The target is a PIN domain-containing protein from Bacteroidota.

Target sequence: MEILSELVIVNITEEIKKHTIQIRKNSSLKLPDCIIAATSMALAIPLISADKQLSNLKGLNIILYEK

Starting binder: SFVKKVVKKVEKENKKQLKKKKKIVKKAKKKGEKKLSKKEIKQLIDISEDFTDAVGDTMDALWDQAGGDEDKESEVLEMIAQENGINLHIINN

Modelled complex:
Amino acid sequence: MEILSELVIVNITEEIKKHTIQIRKNSSLKLPDCIIAATSMALAIPLISADKQLSNLKGLNIILYEK
Amino acid sequence: SFVKKVVKKVEKENKKQLKKKKKIVKKAKKKGEKKLSKKEIKQLIDISEDFTDAVGDTMDALWDQAGGDEDKESEVLEMIAQENGINLHIINN
Repeated sequence: MEILSELVIVNITEEIKKHTIQIRKNSSLKLPDCIIAATSMALAIPLISADKQLSNLKGLNIILYEK
Repeated sequence: SFVKKVVKKVEKENKKQLKKKKKIVKKAKKKGEKKLSKKEIKQLIDISEDFTDAVGDTMDALWDQAGGDEDKESEVLEMIAQENGINLHIINN
């Protein structure tokens, strides 16, 4: 299976809104970071990030990138 | 109004980050890459961090005006993400 890295433009959905609200309540993340994490959860796509705080989020499949 | 100023600032910065990210992915495809390199992934992460640095406090201020009311919080997200608003993306590499 060939995996192609692409930018996916995602409009906010009800599922993304629900996840964003929950993440904001349960973390100190700034809102843009909450939205991206919520999007990863809603699409079930792993999130690549350098932010260790994201590894504490339940339900997020994170791939930590070391800087 | 404060809401309109926030929405416009977020739209401007989101278009800026998306343009930068599209350029990186387009160059990688032009070089025949099947996966993004570690360097390219770092560049994408840095662009996302710059976006959060530029608008994060402003978006938080707008969010905090909802006072914990989830209906108002949902309205804030809709205003920020209007049909041509913020389009966030996740790269599956």

Nothing here was measured: all structures and effects on binding are a model's predictions.

## Round 1: Leu44Tyr

Leu44, in the binder's second helix, has no consistent contact with the target. With tyrosine there, the modelled interface improves, and this becomes the running best. Tyr44 rests against target Leu7, so the longer side chain probably spans a gap that leucine cannot. Binder Leu36 and Ile90 also gain backbone hydrogen bonds to target Ser5 and Val8, respectively.

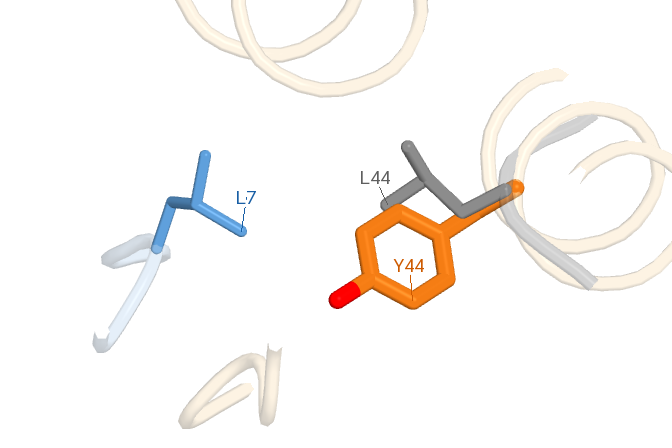
Leu44Tyr beside target Leu7, with the old side chain gray, the new one orange and the target blue. Each close-up shows one of several predicted models, with close polar atoms joined by dashes; the text goes by what most predictions agree on, which may be fewer bonds.

## Round 2: Lys22Ile + Glu70Lys

In the binder's first helix, Lys22 touches target Leu7; in its third, Glu70 lies against target Ile21 and forms a salt bridge with Lys25. Predicted binding is sharply reduced. The binder shifts, Ile22 only grazes target Leu43, and Lys70 hydrogen-bonds to the backbone of target Arg24 and Ser27. Trading a salt bridge for a positive charge beside Arg24 is a plausible cause.

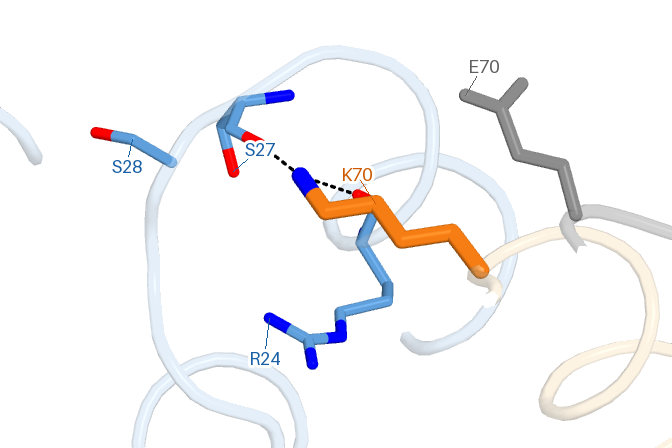
Glu70Lys with target Arg24, Ser27 and Ser28, the old binder overlaid on the new pose.

## Round 3: Thr52Trp + Leu77Phe

Binder Thr52, in helix 2, touches target Lys30 and Pro32 and hydrogen-bonds to Asp33. Leu77, in helix 3, nestles among target Ile12, Lys17, Thr20 and Ile35. The pair is predicted to be very damaging. The model cannot place the binder reliably, so the new contacts are unknown; either ring may be too large for its site.

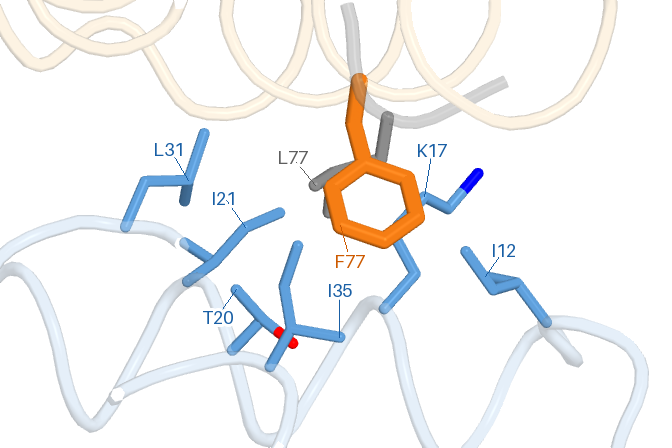
Leu77Phe with target Ile12, Lys17, Thr20, Ile21, Leu31 and Ile35.

## Round 4: Ile45Tyr + Ile90Thr

Binder Ile45, in helix 2, contacts target Ile48, Ser49, Ala50 and Tyr65. Ile90, on the binder's strand, pairs its backbone with target Val8 and touches the target's Thr39, Ser40 and Ile45. The modelled interface deteriorates. Tyr45 meets target Leu47 and Ile48, while Thr90 keeps only target Ile45 and loses the pairing. The isoleucines probably fit these largely nonpolar surfaces better.

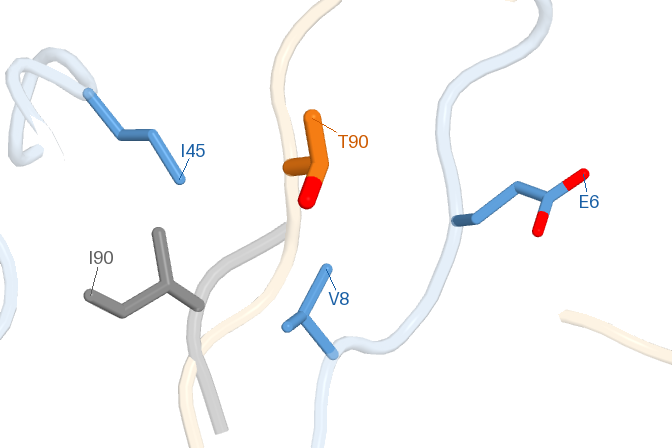
Ile90Thr with target Glu6, Val8 and Ile45, the old binder overlaid on the new pose.

## Round 5: Glu70Lys + Asn92Ser

Binder Glu70 pairs with the charge of target Lys25, and Asn92, on the strand, bonds backbone to backbone with target Glu6. Together the mutations are predicted to weaken binding. Lys70 hardly reaches target Lys25, and Ser92 touches target Leu4 instead. The lost salt bridge, the lost strand pairing or both could be responsible.

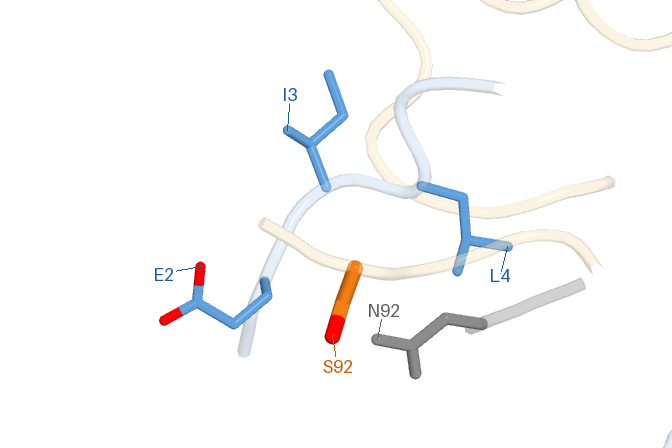
Asn92Ser with target Glu2, Ile3 and Leu4, the old binder overlaid on the new pose.

## Round 6: Tyr44Phe + Asp60Ala

Binder Tyr44 touches target Leu7. Asp60, further along helix 2, forms a salt bridge with target Arg24, touches Lys30 and hydrogen-bonds to the Leu31 backbone. Predicted binding is reduced. Phe44 keeps its contact, but Ala60 merely brushes target Arg24, and binder Asp64 loses its own bridge to that arginine. This points toward the missing carboxylate, though the tyrosine hydroxyl may matter too.

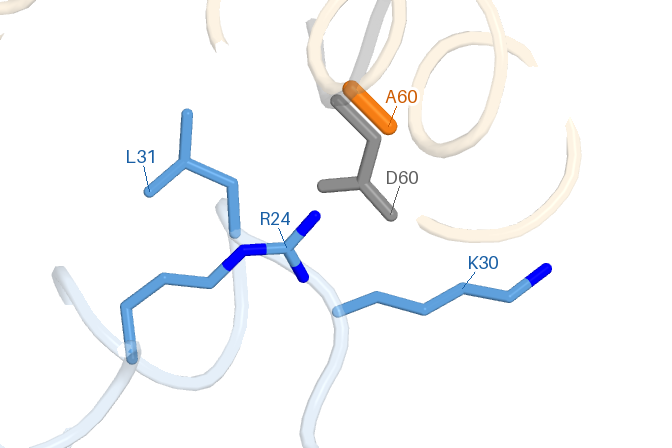
Asp60Ala with target Arg24, Lys30 and Leu31.

## Round 7: Lys35Ile + Asp57Ser

Lys35, in a binder loop, skims target Ser5, while Asp57 in helix 2 forms a salt bridge with target Lys30. The combination is predicted to be damaging. Ile35 reaches target Glu2 and Ile3, but Ser57 cannot keep the bridge, and binder Asn93 loses its hydrogen bond to target Ser5. The added packing apparently fails to repay these polar losses.

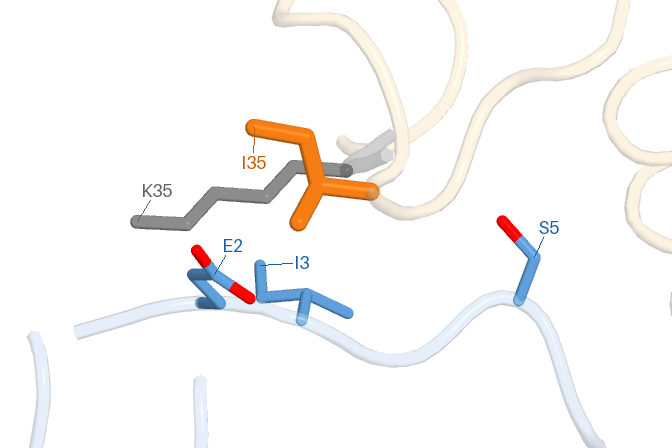
Lys35Ile with target Glu2, Ile3 and Ser5.

## Round 8: Asn87Phe

Asn87, in the loop before the binder's strand, lies against target Ile9 and Val10. Predicted binding is essentially unchanged, and the running best keeps asparagine. Phe87 finds no lasting partner, which suggests that the asparagine's contacts contribute little.

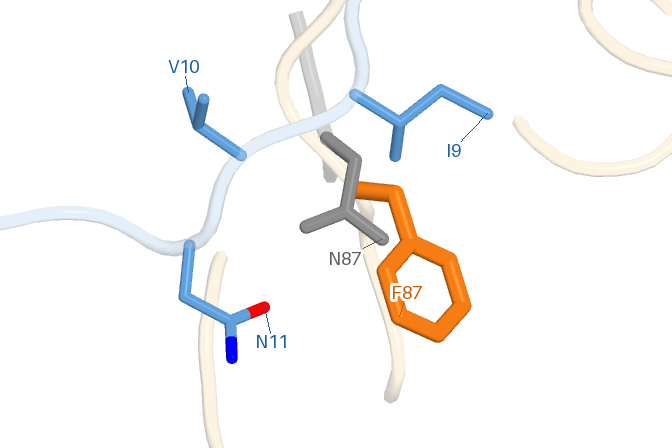
Asn87Phe with target Ile9, Val10 and Asn11.

## Round 9: Ile86Ser + Ile91Lys

Binder loop residue Ile86 just reaches target Ile35, and strand residue Ile91 contacts target Ser5 and Ile48. With both made polar, the modelled interface deteriorates. The binder moves, leaving Ser86 loosely near target Leu7 and Val8 and Lys91 against target Glu2. Nonpolar side chains here may help seat the strand.

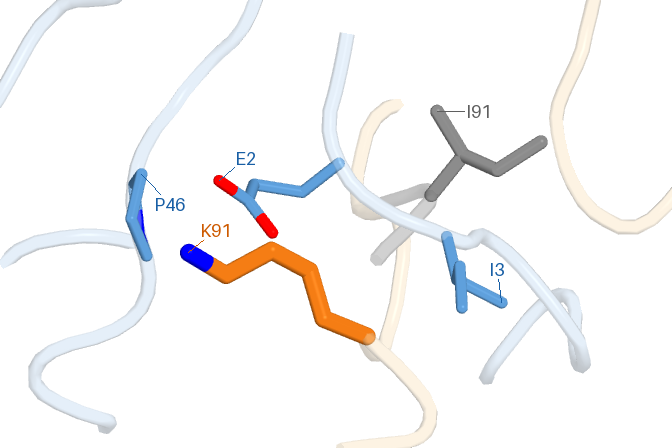
Ile91Lys with target Glu2, Ile3 and Pro46, the old binder overlaid on the new pose.

## Round 10: Ile86Phe + Leu88Thr

Binder Ile86 has only its marginal contact with target Ile35. Leu88, on the strand, pairs with the backbone of target Val10 and touches Ile35, Ile36 and Thr39. The change is predicted to be advantageous, and both mutations join the running best.

Phe86 settles against target Ile12. Thr88 keeps the backbone pairing, contacts target Val10 and Ile12, and hydrogen-bonds to Thr39. The ring likely covers nonpolar surface while the small hydroxyl side chain finds a polar partner, but their contributions cannot be separated.

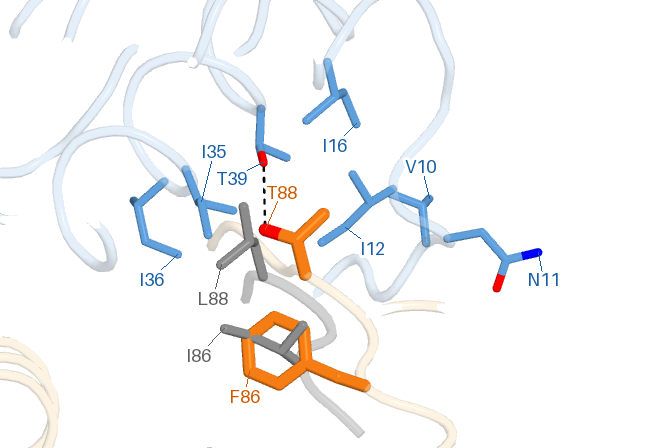
Ile86Phe + Leu88Thr with target Val10, Ile12, Ile35, Ile36 and Thr39.

## Round 11: Ile41Phe

Ile41, in binder helix 2, leans on target Tyr65. This single mutation is predicted to weaken binding greatly. Phe41 touches both Tyr65 and Ile48 of the target, yet binder Asn87, Thr88 and His89 lose contact with target Val10, Ile12 and Ile36, respectively. The ring may act as a wedge, adding local contact while disturbing the fit elsewhere.

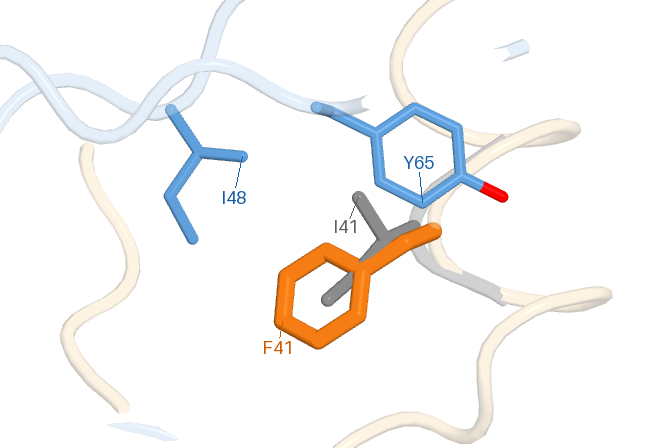
Ile41Phe with target Ile48 and Tyr65.

## Round 12: Lys34Trp + Ala81Leu

Lys34, in a binder loop, shares a backbone hydrogen bond with target Ser5, and Ala81 in helix 3 touches target Ile12. Predicted binding is reduced. Trp34 lies on target Leu4 without that bond, and Leu81 meets target Lys17 and Thr20 instead of Ile12. The extra bulk seems to displace useful interactions.

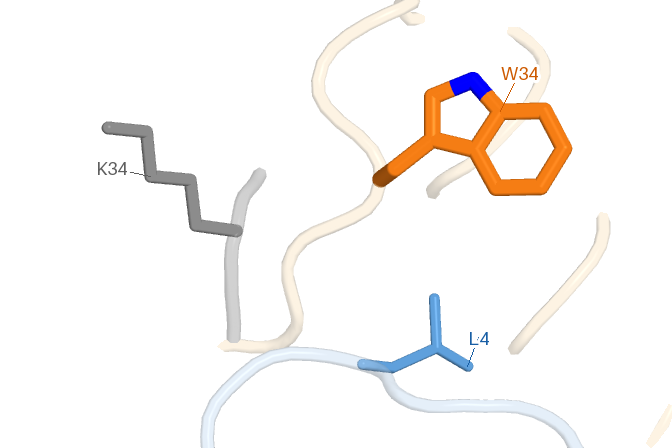
Lys34Trp with target Leu4, the old binder overlaid on the new pose.

## Round 13: Asp60Tyr + Asn92Met

Binder Asp60 engages target Arg24, Lys30 and the Leu31 backbone; Asn92 pairs with target Glu6 and touches target Ile45. The modelled interface deteriorates badly. Met92 adds contact with target Val8 and a backbone bond to Leu4. Tyr60 hydrogen-bonds to target Arg24, but the salt bridge and Leu31 bond disappear, as does binder Asp57's bridge to target Lys30. Damage to this charged network probably outweighs the gains along the strand.

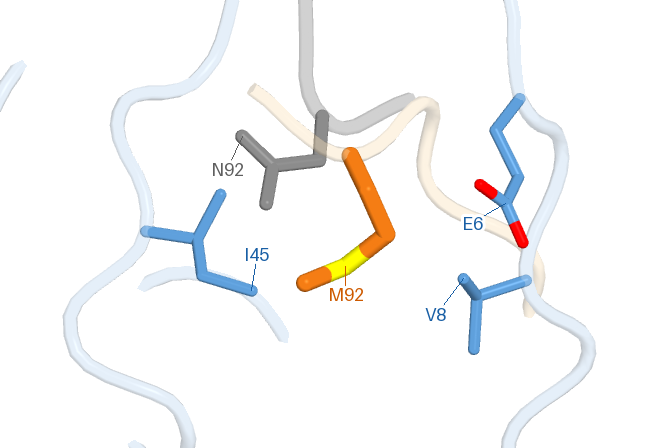
Asn92Met with target Glu6, Val8 and Ile45.

## Round 14: Lys42Leu + Asn87Gln

Lys42, in binder helix 2, rests on target Tyr65, and binder Asn87 on target Ile9 and Val10. Predicted binding is improved, and the running best takes both mutations.

Gln87 keeps those contacts and adds a hydrogen bond to target Asn11, plausibly because it reaches further than asparagine and, unlike phenylalanine, carries an amide. Leu42 makes only glancing contact, but binder Ile41, Ile45 and Ile91 all gain contact with target Ile48. Either mutation could be behind the gain.

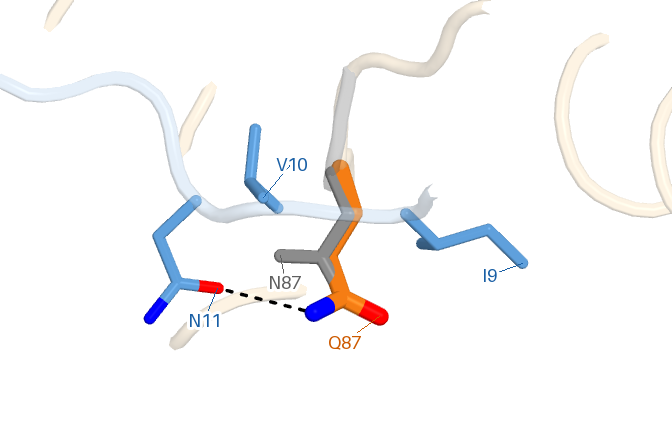
Asn87Gln with target Ile9, Val10 and Asn11.

## Round 15: Asn84Leu + Asn92Asp

Binder loop residue Asn84 hydrogen-bonds to target Asn11, while Asn92 meets target Glu6 and Ile45. These mutations are predicted to weaken binding. Leu84 has no stable contact, whereas Asp92 keeps the asparagine's interactions. The lost hydrogen bond is a likely cost, although a negative charge near target Glu6 might also hurt.

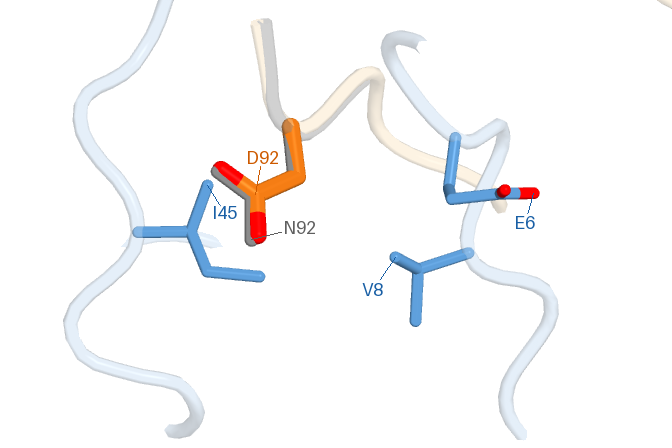
Asn92Asp with target Glu6, Val8 and Ile45.

## Round 16: Asp60Glu + Thr88Tyr

Binder Asp60 links target Arg24 with the Leu31 backbone, and Thr88 sits among target Val10, Ile12 and Thr39. Predicted binding is greatly reduced. Glu60 retains only the salt bridge. Tyr88 keeps its backbone pairing but exchanges threonine's side-chain contacts for target Ile35. Both sites appear sensitive to size, so preserving the charge or hydroxyl may not be enough.

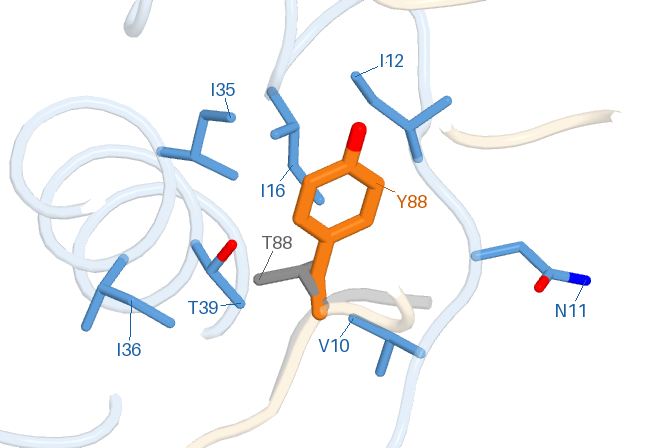
Thr88Tyr with target Val10, Ile12, Ile35, Ile36 and Thr39.

## The overall best design

The best design comes from round 14 and carries Lys42Leu + Leu44Tyr + Ile86Phe + Asn87Gln + Leu88Thr. Its predicted binding is much improved over the start, and its interface is modelled with confidence.

Final binder: SFVKKVVKKVEKENKKQLKKKKKIVKKAKKKGEKKLSKKEILQYIDISEDFTDAVGDTMDALWDQAGGDEDKESEVLEMIAQENGFQTHIINN

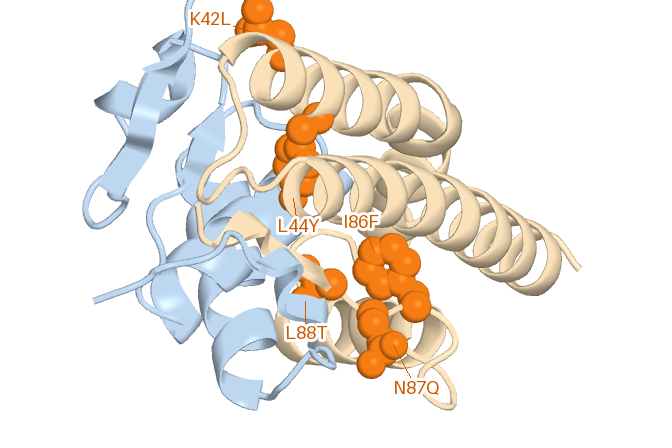
The final complex, with the target pale blue, the binder pale orange and side chains that differ from the start as orange spheres.

## What this target wants

The predictions favor a binder strand whose positions 88, 90 and 92 pair with the backbone of target Val10, Val8 and Glu6. Preferred side chains are a small hydroxyl at 88, isoleucines at 90 and 91, and asparagine at 92. In the preceding loop, they favor an aromatic at 86 against target Ile12 and amides at 84 and 87 for target Asn11.

On the binder's helices, they favor tyrosine at 44 over target Leu7, isoleucines at 41 and 45 by target Ile48, and keeping Thr52, Leu77 and Ala81 at their present size. Acidic residues at 57, 60, 64 and 70 complement target Lys30, Arg24 and Lys25, with aspartate preferred at 60.

The predictions argue against removing or reversing those charges, breaking the strand pairing, or putting large rings at 41, 52, 60, 77 or 88. Of these warnings, only the one at 41 rests on a mutation tested alone.